# A minibinder against a Holliday junction resolvase

A proline, its side chain closed into a ring, sits in a loop of the Holliday junction resolvase from Bacillales, on a surface mixing hydrophobic and charged residues. A helical minibinder of 79 residues is set against it. Every structure and outcome here is predicted, not measured.

Target sequence: MSKRTLEFDIPLEPVAQGRPIFSKFGGARDPEKSKKYKDQIKQMLRFNKPDKPLEGPLLVDLTFYREIPSTFSKKKRAAALAGRLLPTQRPDVDNYAKAILDSISGNLYQDDSQVTELRCRKRYSEYLHTHVIIRELQDSKPEQIALEI

Starting binder: SLEAITLQLIMMTAEEMRKMREILRRIEREGEEETEAEEKRRKKLIRLARALPKLQNAPDDDDEEKIYYINILFEIFGE

The predicted pose of the binder on its target:
Amino acid sequence: MSKRTLEFDIPLEPVAQGRPIFSKFGGARDPEKSKKYKDQIKQMLRFNKPDKPLEGPLLVDLTFYREIPSTFSKKKRAAALAGRLLPTQRPDVDNYAKAILDSISGNLYQDDSQVTELRCRKRYSEYLHTHVIIRELQDSKPEQIALEI
Amino acid sequence: SLEAITLQLIMMTAEEMRKMREILRRIEREGEEETEAEEKRRKKLIRLARALPKLQNAPDDDDEEKIYYINILFEIFGE
């Protein structure tokens, strides 16, 4: 069975994983914005789902395209659009990645433990989105590739 | 429902992004310039990407605001 690659865009403003909200009655839950974002991604994923969950070791490659602050000068904005200036303010790139991994785990593949390589980056853009690439890696055992019949 | 329409618009926008990505890869691979039609598609996508976050961030109980941005998004798609 040939190695599979999924590639798609999430045309939503990236939302980093928020800190859990604790209540005396219900334990930990996601903030409303984080929950809404993940739910929308999960609904979208129903239409990008492979016939079988991705198998074996996986590469996940994520690019987060975020808003250029309105306080940037004209010169600084141009540099950001050209990719010469990279985002160094919050949210952190690992918190962006966690929201995506929470959304795709159990939907496109069974478990995050399969992710043996994670590549993430933040970028500025005029159009806010997340670019997702998920690739089955070459050293998969036959049972990892062929078990889902 | 408004949620179903929102999902439809998300999916339609994602497809436009996929198409634009293929165009950009061809331009990079072949060293070509963007055509006039491709430029129009890119500008349309920028307008979609500015409007969709407004719908994304509309309060859950504000159907009037949601409908406003839904209509804007459909108008952009119809151009």
């Amino acid at each position: 069975m040939s190695k599979r690659t999924l590639e798609f865009d999430i045309p939503l403003e990236p939302v980093a994983q928020g800190r859990p909200i604790f209540s005396k009655f219900g334990g930990a839950r996601d903030p409303e914005k984080s929950k809404k974002y993940k739910d929308q991604i999960k609904q979208m994923l129903r239409f990008n789902k492979p016939d079988k969950p991705l198998e074996g070791p996986l590469l996940v490659d994520l690019t987060f395209y975020r808003e250029i602050p309105s306080t940037f000068s004209k010169k600084k904005r141009a540099a950001a659009l050209a990719g010469r200036l990279l985002p160094t303010q919050r949210p952190d790139v690992d918190n962006y990645a966690k929201a995506i991994l929470d959304s795709i785990s159990g939907n496109l593949y069974q478990d995050d433990s399969q992710v043996t390589e994670l590549r993430c980056r933040k970028r500025y853009s005029e159009y806010l989105h997340t670019h997702v690439i998920i690739r089955e890696l070459q050293d998969s055992k036959p049972e990892q590739i062929a078990l889902e019949i | 429902s408004l949620e179903a329409i929102t999902l439809q618009l998300i999916m339609m926008t994602a497809e436009e992004m996929r198409k634009m990505r293929e165009i950009l890869r061809r331009i990079e691979r072949e060293g070509e310039e963007e055509t006039e039609a491709e430029e129009k598609r890119r500008k349309k996508l920028i307008r979609l990407a500015r409007a969709l976050p407004k719908l994304q961030n509309a309060p859950d109980d504000d159907d009037e605001e949601k409908i406003y941005y839904i209509n804007i998004l459909f108008e952009i798609f119809g151009e």

That proline is the target's P11. Mutations are always in the binder, and each mutant is built on the running best and compared with it.

## The target's strands and the edges of the site

Problem: What does R to H at position 21, in the first helix, do?

Solution: The mutant scores far below the starting design. The binder's R21 forms a salt bridge with the target's D9 and rests against its H131; histidine keeps only a hydrogen bond to D9. Shorter and mostly uncharged, it is probably a poor partner for that carboxylate.

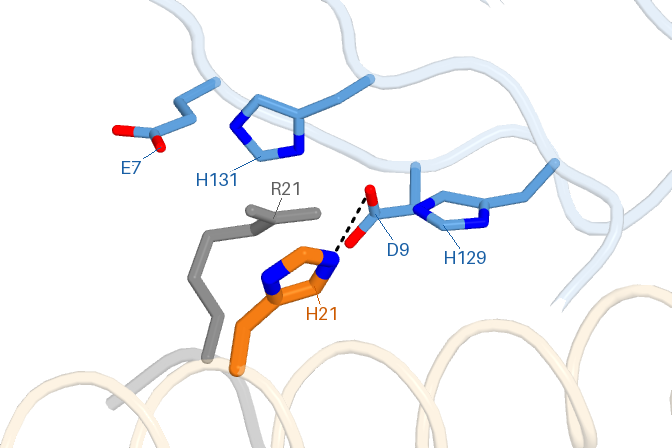
R to H at position 21 near the target's E7, D9, H129 and H131, with the old side chain gray, the new one orange and target residues blue. In every panel, a dashed line is a polar contact in that particular model; some don't hold up in repeat predictions, and the text doesn't count them.

Problem: How does L to P at position 24, in the first helix, fare with D to L at position 60, in a loop?

Solution: The pair is predicted to be harmful. Position 24 has no lasting target contact either way, though proline could disturb the helix. Leucine at 60 touches the target's E32 and K36, removing a like-charge approach to E32 but also the salt bridge to K36. Either mutation could be responsible.

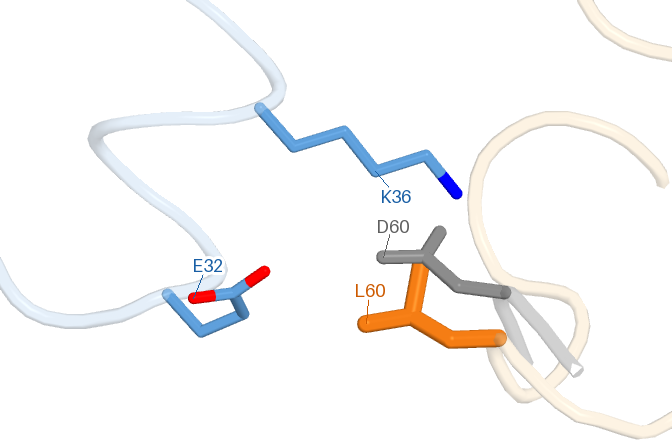
D to L at position 60, with the target's E32 and K36.

Problem: What about A to V at position 49, in the second helix?

Solution: It scores above the running best and is carried forward. Both side chains meet the target's Y127, but valine offers the ring more hydrophobic surface, a likely reason for the gain. The binder's R50 also comes against Y127, while its A58 loses a backbone hydrogen bond to the target's K36.

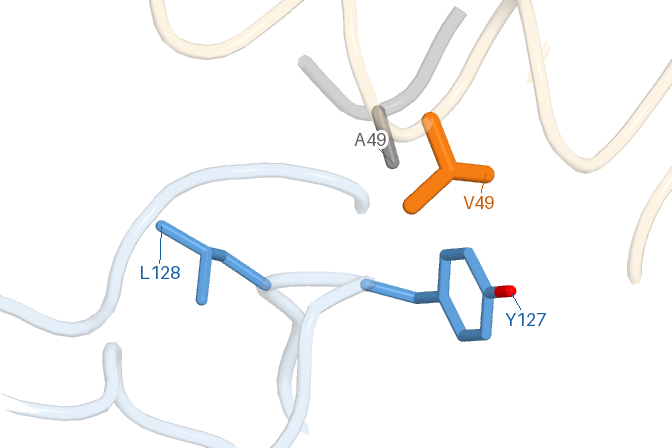
A to V at position 49, with the target's Y127 and L128.

Problem: What happens with D to Y at loop position 60?

Solution: This mutant scores below the running best. Tyrosine leans on the target's E32, and the salt bridge with K36 disappears. That bridge seems worth more than relief from the neighbouring negative charge.

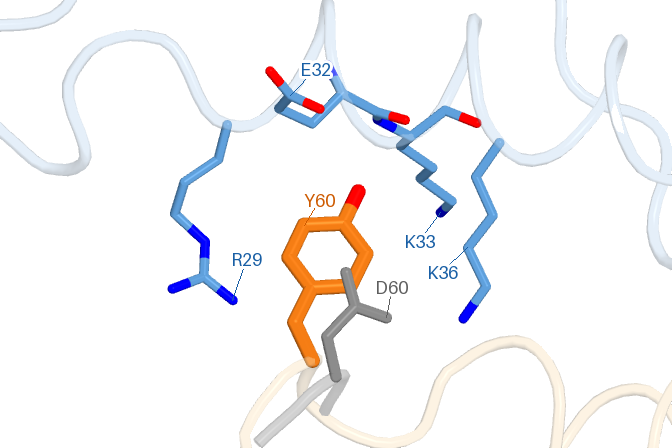
D to Y at position 60, with the target's R29, E32, K33 and K36.

Problem: How does the first helix take R to I at position 21?

Solution: The mutation is predicted to be very harmful. The complex cannot be placed reliably, so there are no new contacts to interpret. Isoleucine has no charge with which to replace arginine's bridge to the target's D9, which may explain the drop.

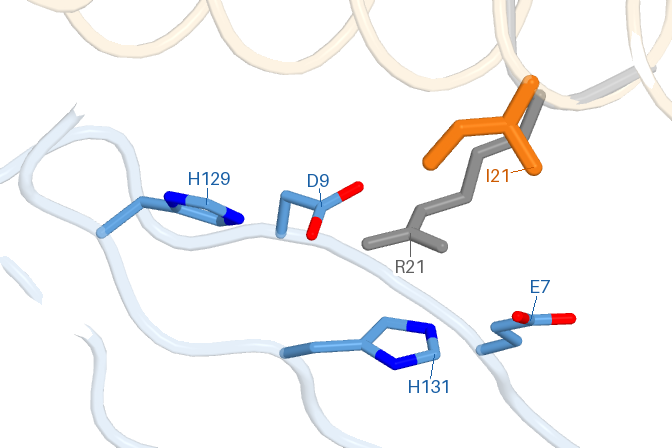
R to I at position 21, laid onto the earlier design's pose, with the target's E7, D9, H129 and H131.

Problem: What follows from R to V at position 21 plus R to M at position 50, one in each helix?

Solution: The mutant scores far below the running best. Valine only grazes the target's D9, while methionine keeps the contact with its Y127 but gives up a salt bridge to E126. Two charge pairs vanish together, and their costs cannot be separated.

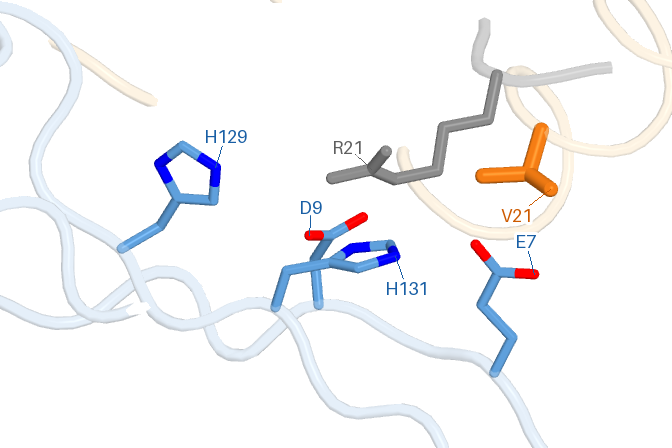
R to V at position 21, with the target's E7, D9, H129 and H131.

## Around the target's P11, E13 and Y127

Problem: What comes of T to I at position 13, in the first helix, with P to K at position 53, in the second?

Solution: The combination is predicted to be helpful and becomes the running best. Isoleucine meets the target's P11, as threonine does, but with a wholly nonpolar side chain. Lysine retains proline's contact with the target's L128, adds a salt bridge to E13, and may suit a helix better. The binder's M17 and L45 now reach Y127, and its R42 replaces R50 as the partner of the target's E126. Either mutation, or both, may supply the gain.

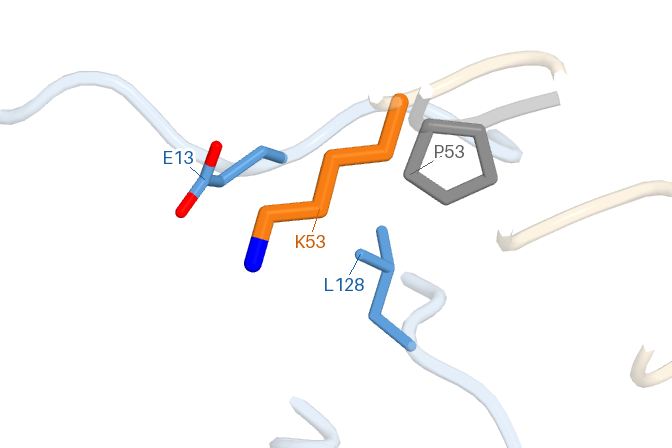
P to K at position 53, with the target's E13 and L128.

Problem: How do the helices respond to R to L at position 21 with L to M at position 52?

Solution: The mutant scores below the running best. Leucine at 21 touches the target's H129, abandoning the D9 salt bridge and a hydrogen bond to H131. Position 52 shifts from the target's P11 to L12, and the binder's R25, R42 and R50 lose salt bridges too. The result fits a need for arginine at 21, though methionine may contribute.

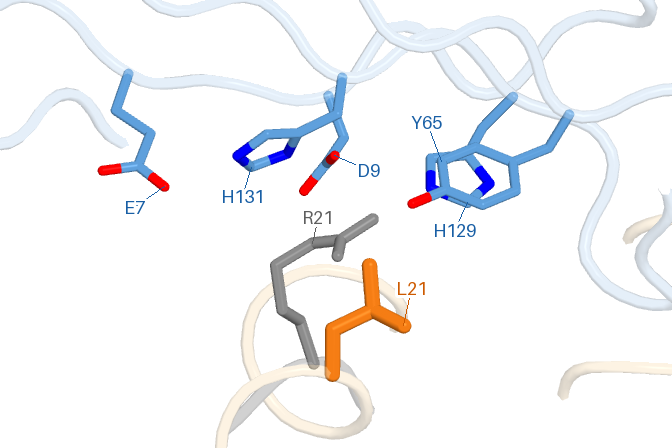
R to L at position 21, with the target's E7, D9, Y65, H129 and H131.

Problem: What is the effect of I to N at position 46, in the second helix?

Solution: It is predicted to be strongly harmful. Isoleucine lies against the target's E126 and Y127. Asparagine still touches Y127 and hydrogen bonds to E126, but the binder's R42 and R50 lose their bridges to the target's E126 and E67. A new hydrogen bond apparently cannot replace hydrophobic cover beside the ring.

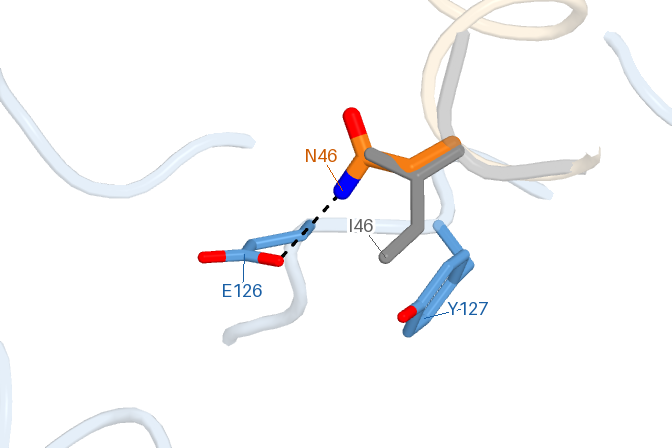
I to N at position 46, with the target's E126 and Y127.

Problem: What about two neighbours in the first helix, M to R at position 20 and R to Y at position 21?

Solution: Together they score below the running best. Position 20 only brushes the target's Y127, before and after. Tyrosine at 21 lies against the target's D9 and H131 and hydrogen bonds to H129, yet it cannot form the salt bridge, which is plausibly the costly loss.

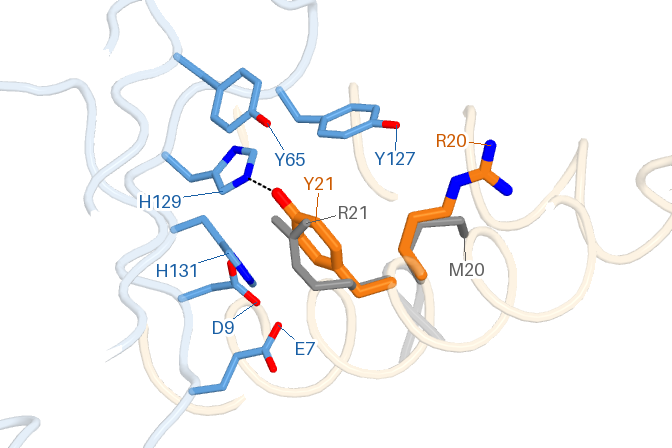
R to Y at position 21 and M to R at position 20, with the target's E7, D9, Y65, Y127, H129 and H131.

Problem: How does K to V at position 53, in the second helix, compare?

Solution: It is predicted to be harmful. Valine still touches the target's E13 and L128, but the salt bridge to E13 is gone. This suggests that lysine's charge matters, beyond the space it fills.

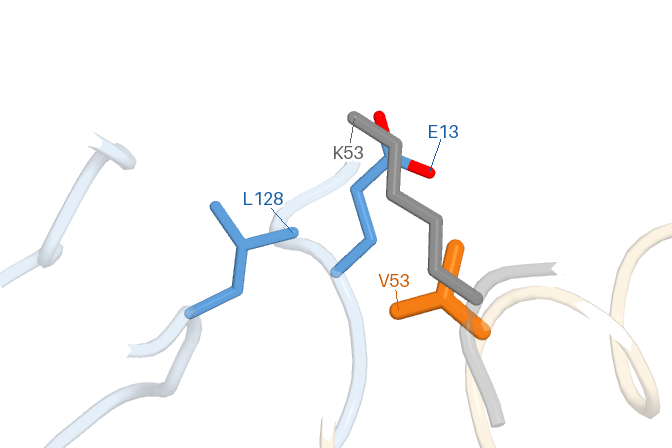
K to V at position 53, with the target's E13 and L128.

## Where the helices meet the target's loops

Problem: What results from I to V at position 13, in the first helix, with L to E at position 52, in the second?

Solution: The mutant scores far below the running best. Valine stays on the target's P11 with one carbon fewer. Position 52 leaves P11 for the target's L12, placing a negative charge against a hydrophobic side chain, where shedding water is probably costly. The binder's R42 and R50 also lose their salt bridges.

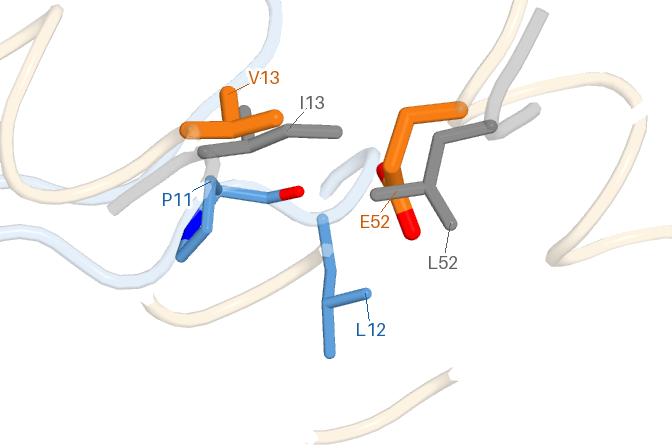
L to E at position 52 and I to V at position 13, with the target's P11 and L12.

Problem: And if I to V at position 13 comes with T to V at position 6, also in the first helix?

Solution: This pair scores below the running best. Position 6 hardly reaches the target's Q40 in either form, and valine at 13 keeps the P11 contact, so the direct contacts explain little. The same bridges from the binder's R42 and R50 are lost. The drop is smaller than the previous mutant's, hinting that glutamate at 52 carries a cost of its own.

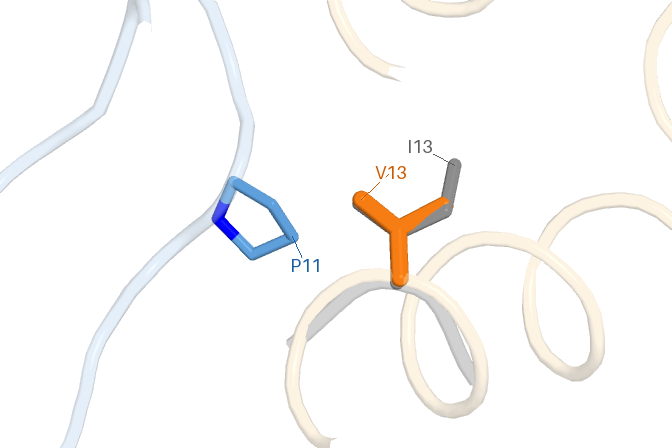
I to V at position 13, with the target's P11.

Problem: What do M to A at position 17 and L to S at position 45, one in each helix, bring?

Solution: They are predicted to be harmful. Methionine spans the target's D9, P11, Y127 and H129, whereas alanine reaches only P11. Serine stays beside Y127 but is small and polar. The binder's I10 also loses the target's P11 and L12. Thinner hydrophobic packing is the likely cause, though neither mutation is isolated.

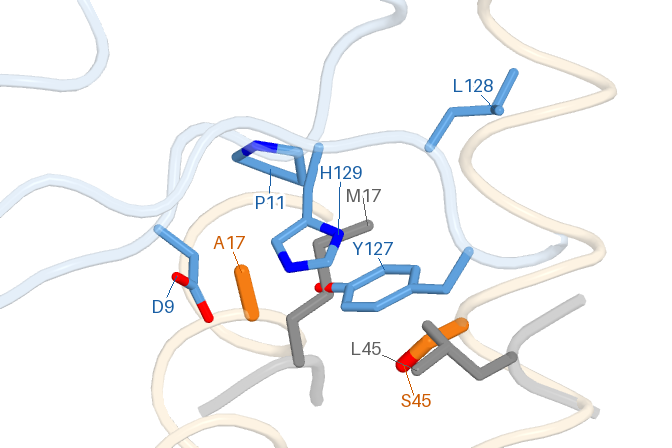
M to A at position 17 and L to S at position 45, with the target's D9, P11, Y127, L128 and H129.

Problem: What does M to R at position 20, in the first helix, do alone?

Solution: It is predicted to be harmless, scoring about level with the running best, which stays in place. Either side chain merely skims the target's Y127. This points to tyrosine at 21 as the liability in the earlier pairing.

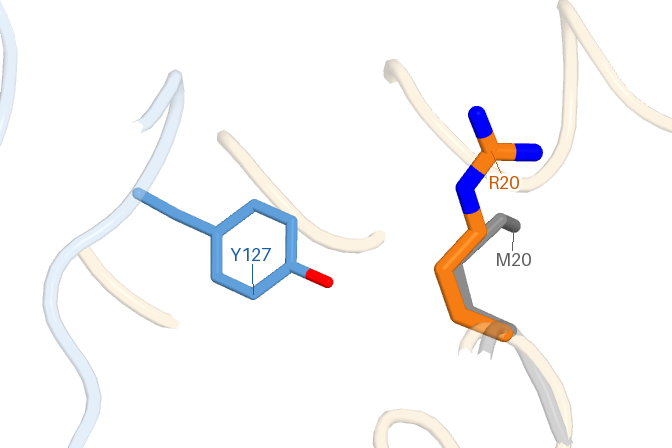
M to R at position 20, with the target's Y127.

Problem: How does V to W at position 49, in the second helix, fare?

Solution: It scores below the running best. Tryptophan keeps valine's contacts with the target's Y127 and L128 and adds a hydrogen bond to the L128 backbone. However, the binder's I46 loses Y127, and its K53 replaces R50 in bridging to the target's E67. The large ring probably crowds its neighbours.

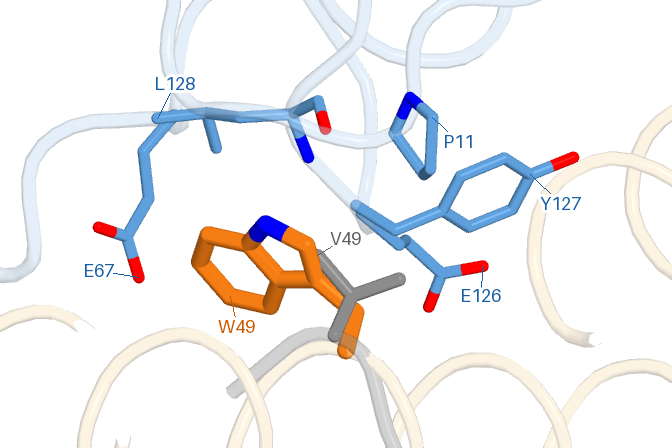
V to W at position 49, with the target's P11, E67, E126, Y127 and L128.

## What this target wants

The best design carries A to V at position 49, T to I at position 13 and P to K at position 53. It scores far above the start, with a confidently predicted interface.

Final binder: SLEAITLQLIMMIAEEMRKMREILRRIEREGEEETEAEEKRRKKLIRLVRALKKLQNAPDDDDEEKIYYINILFEIFGE

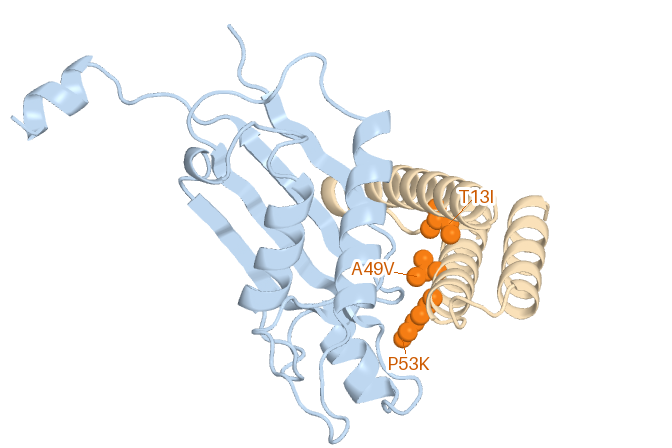
The final complex, with the target pale blue, the binder pale orange and side chains that differ from the start as orange spheres.

The predictions favor hydrophobic cover over the target's P11 and Y127. The binder's I10, I13, A14 and L52 surround the proline, its L45, I46 and V49 meet the tyrosine, and its M17 spans both. Position 46 prefers isoleucine to asparagine, and at 49 valine does better than either alanine or tryptophan.

Around this patch, they favor complementary charges: above all arginine at 21 for the target's D9, then lysine at 53 for E13 and aspartate at 60 for K36. The binder's R25, R42 and R50 also pair with the target's E7, E126 and E67, though none is tested alone. Position 20 tolerates methionine or arginine.

The predictions argue against trading salt bridges for uncharged contacts, shrinking the hydrophobic side chains or making them polar, and adding so much bulk at 49 that neighbouring contacts give way.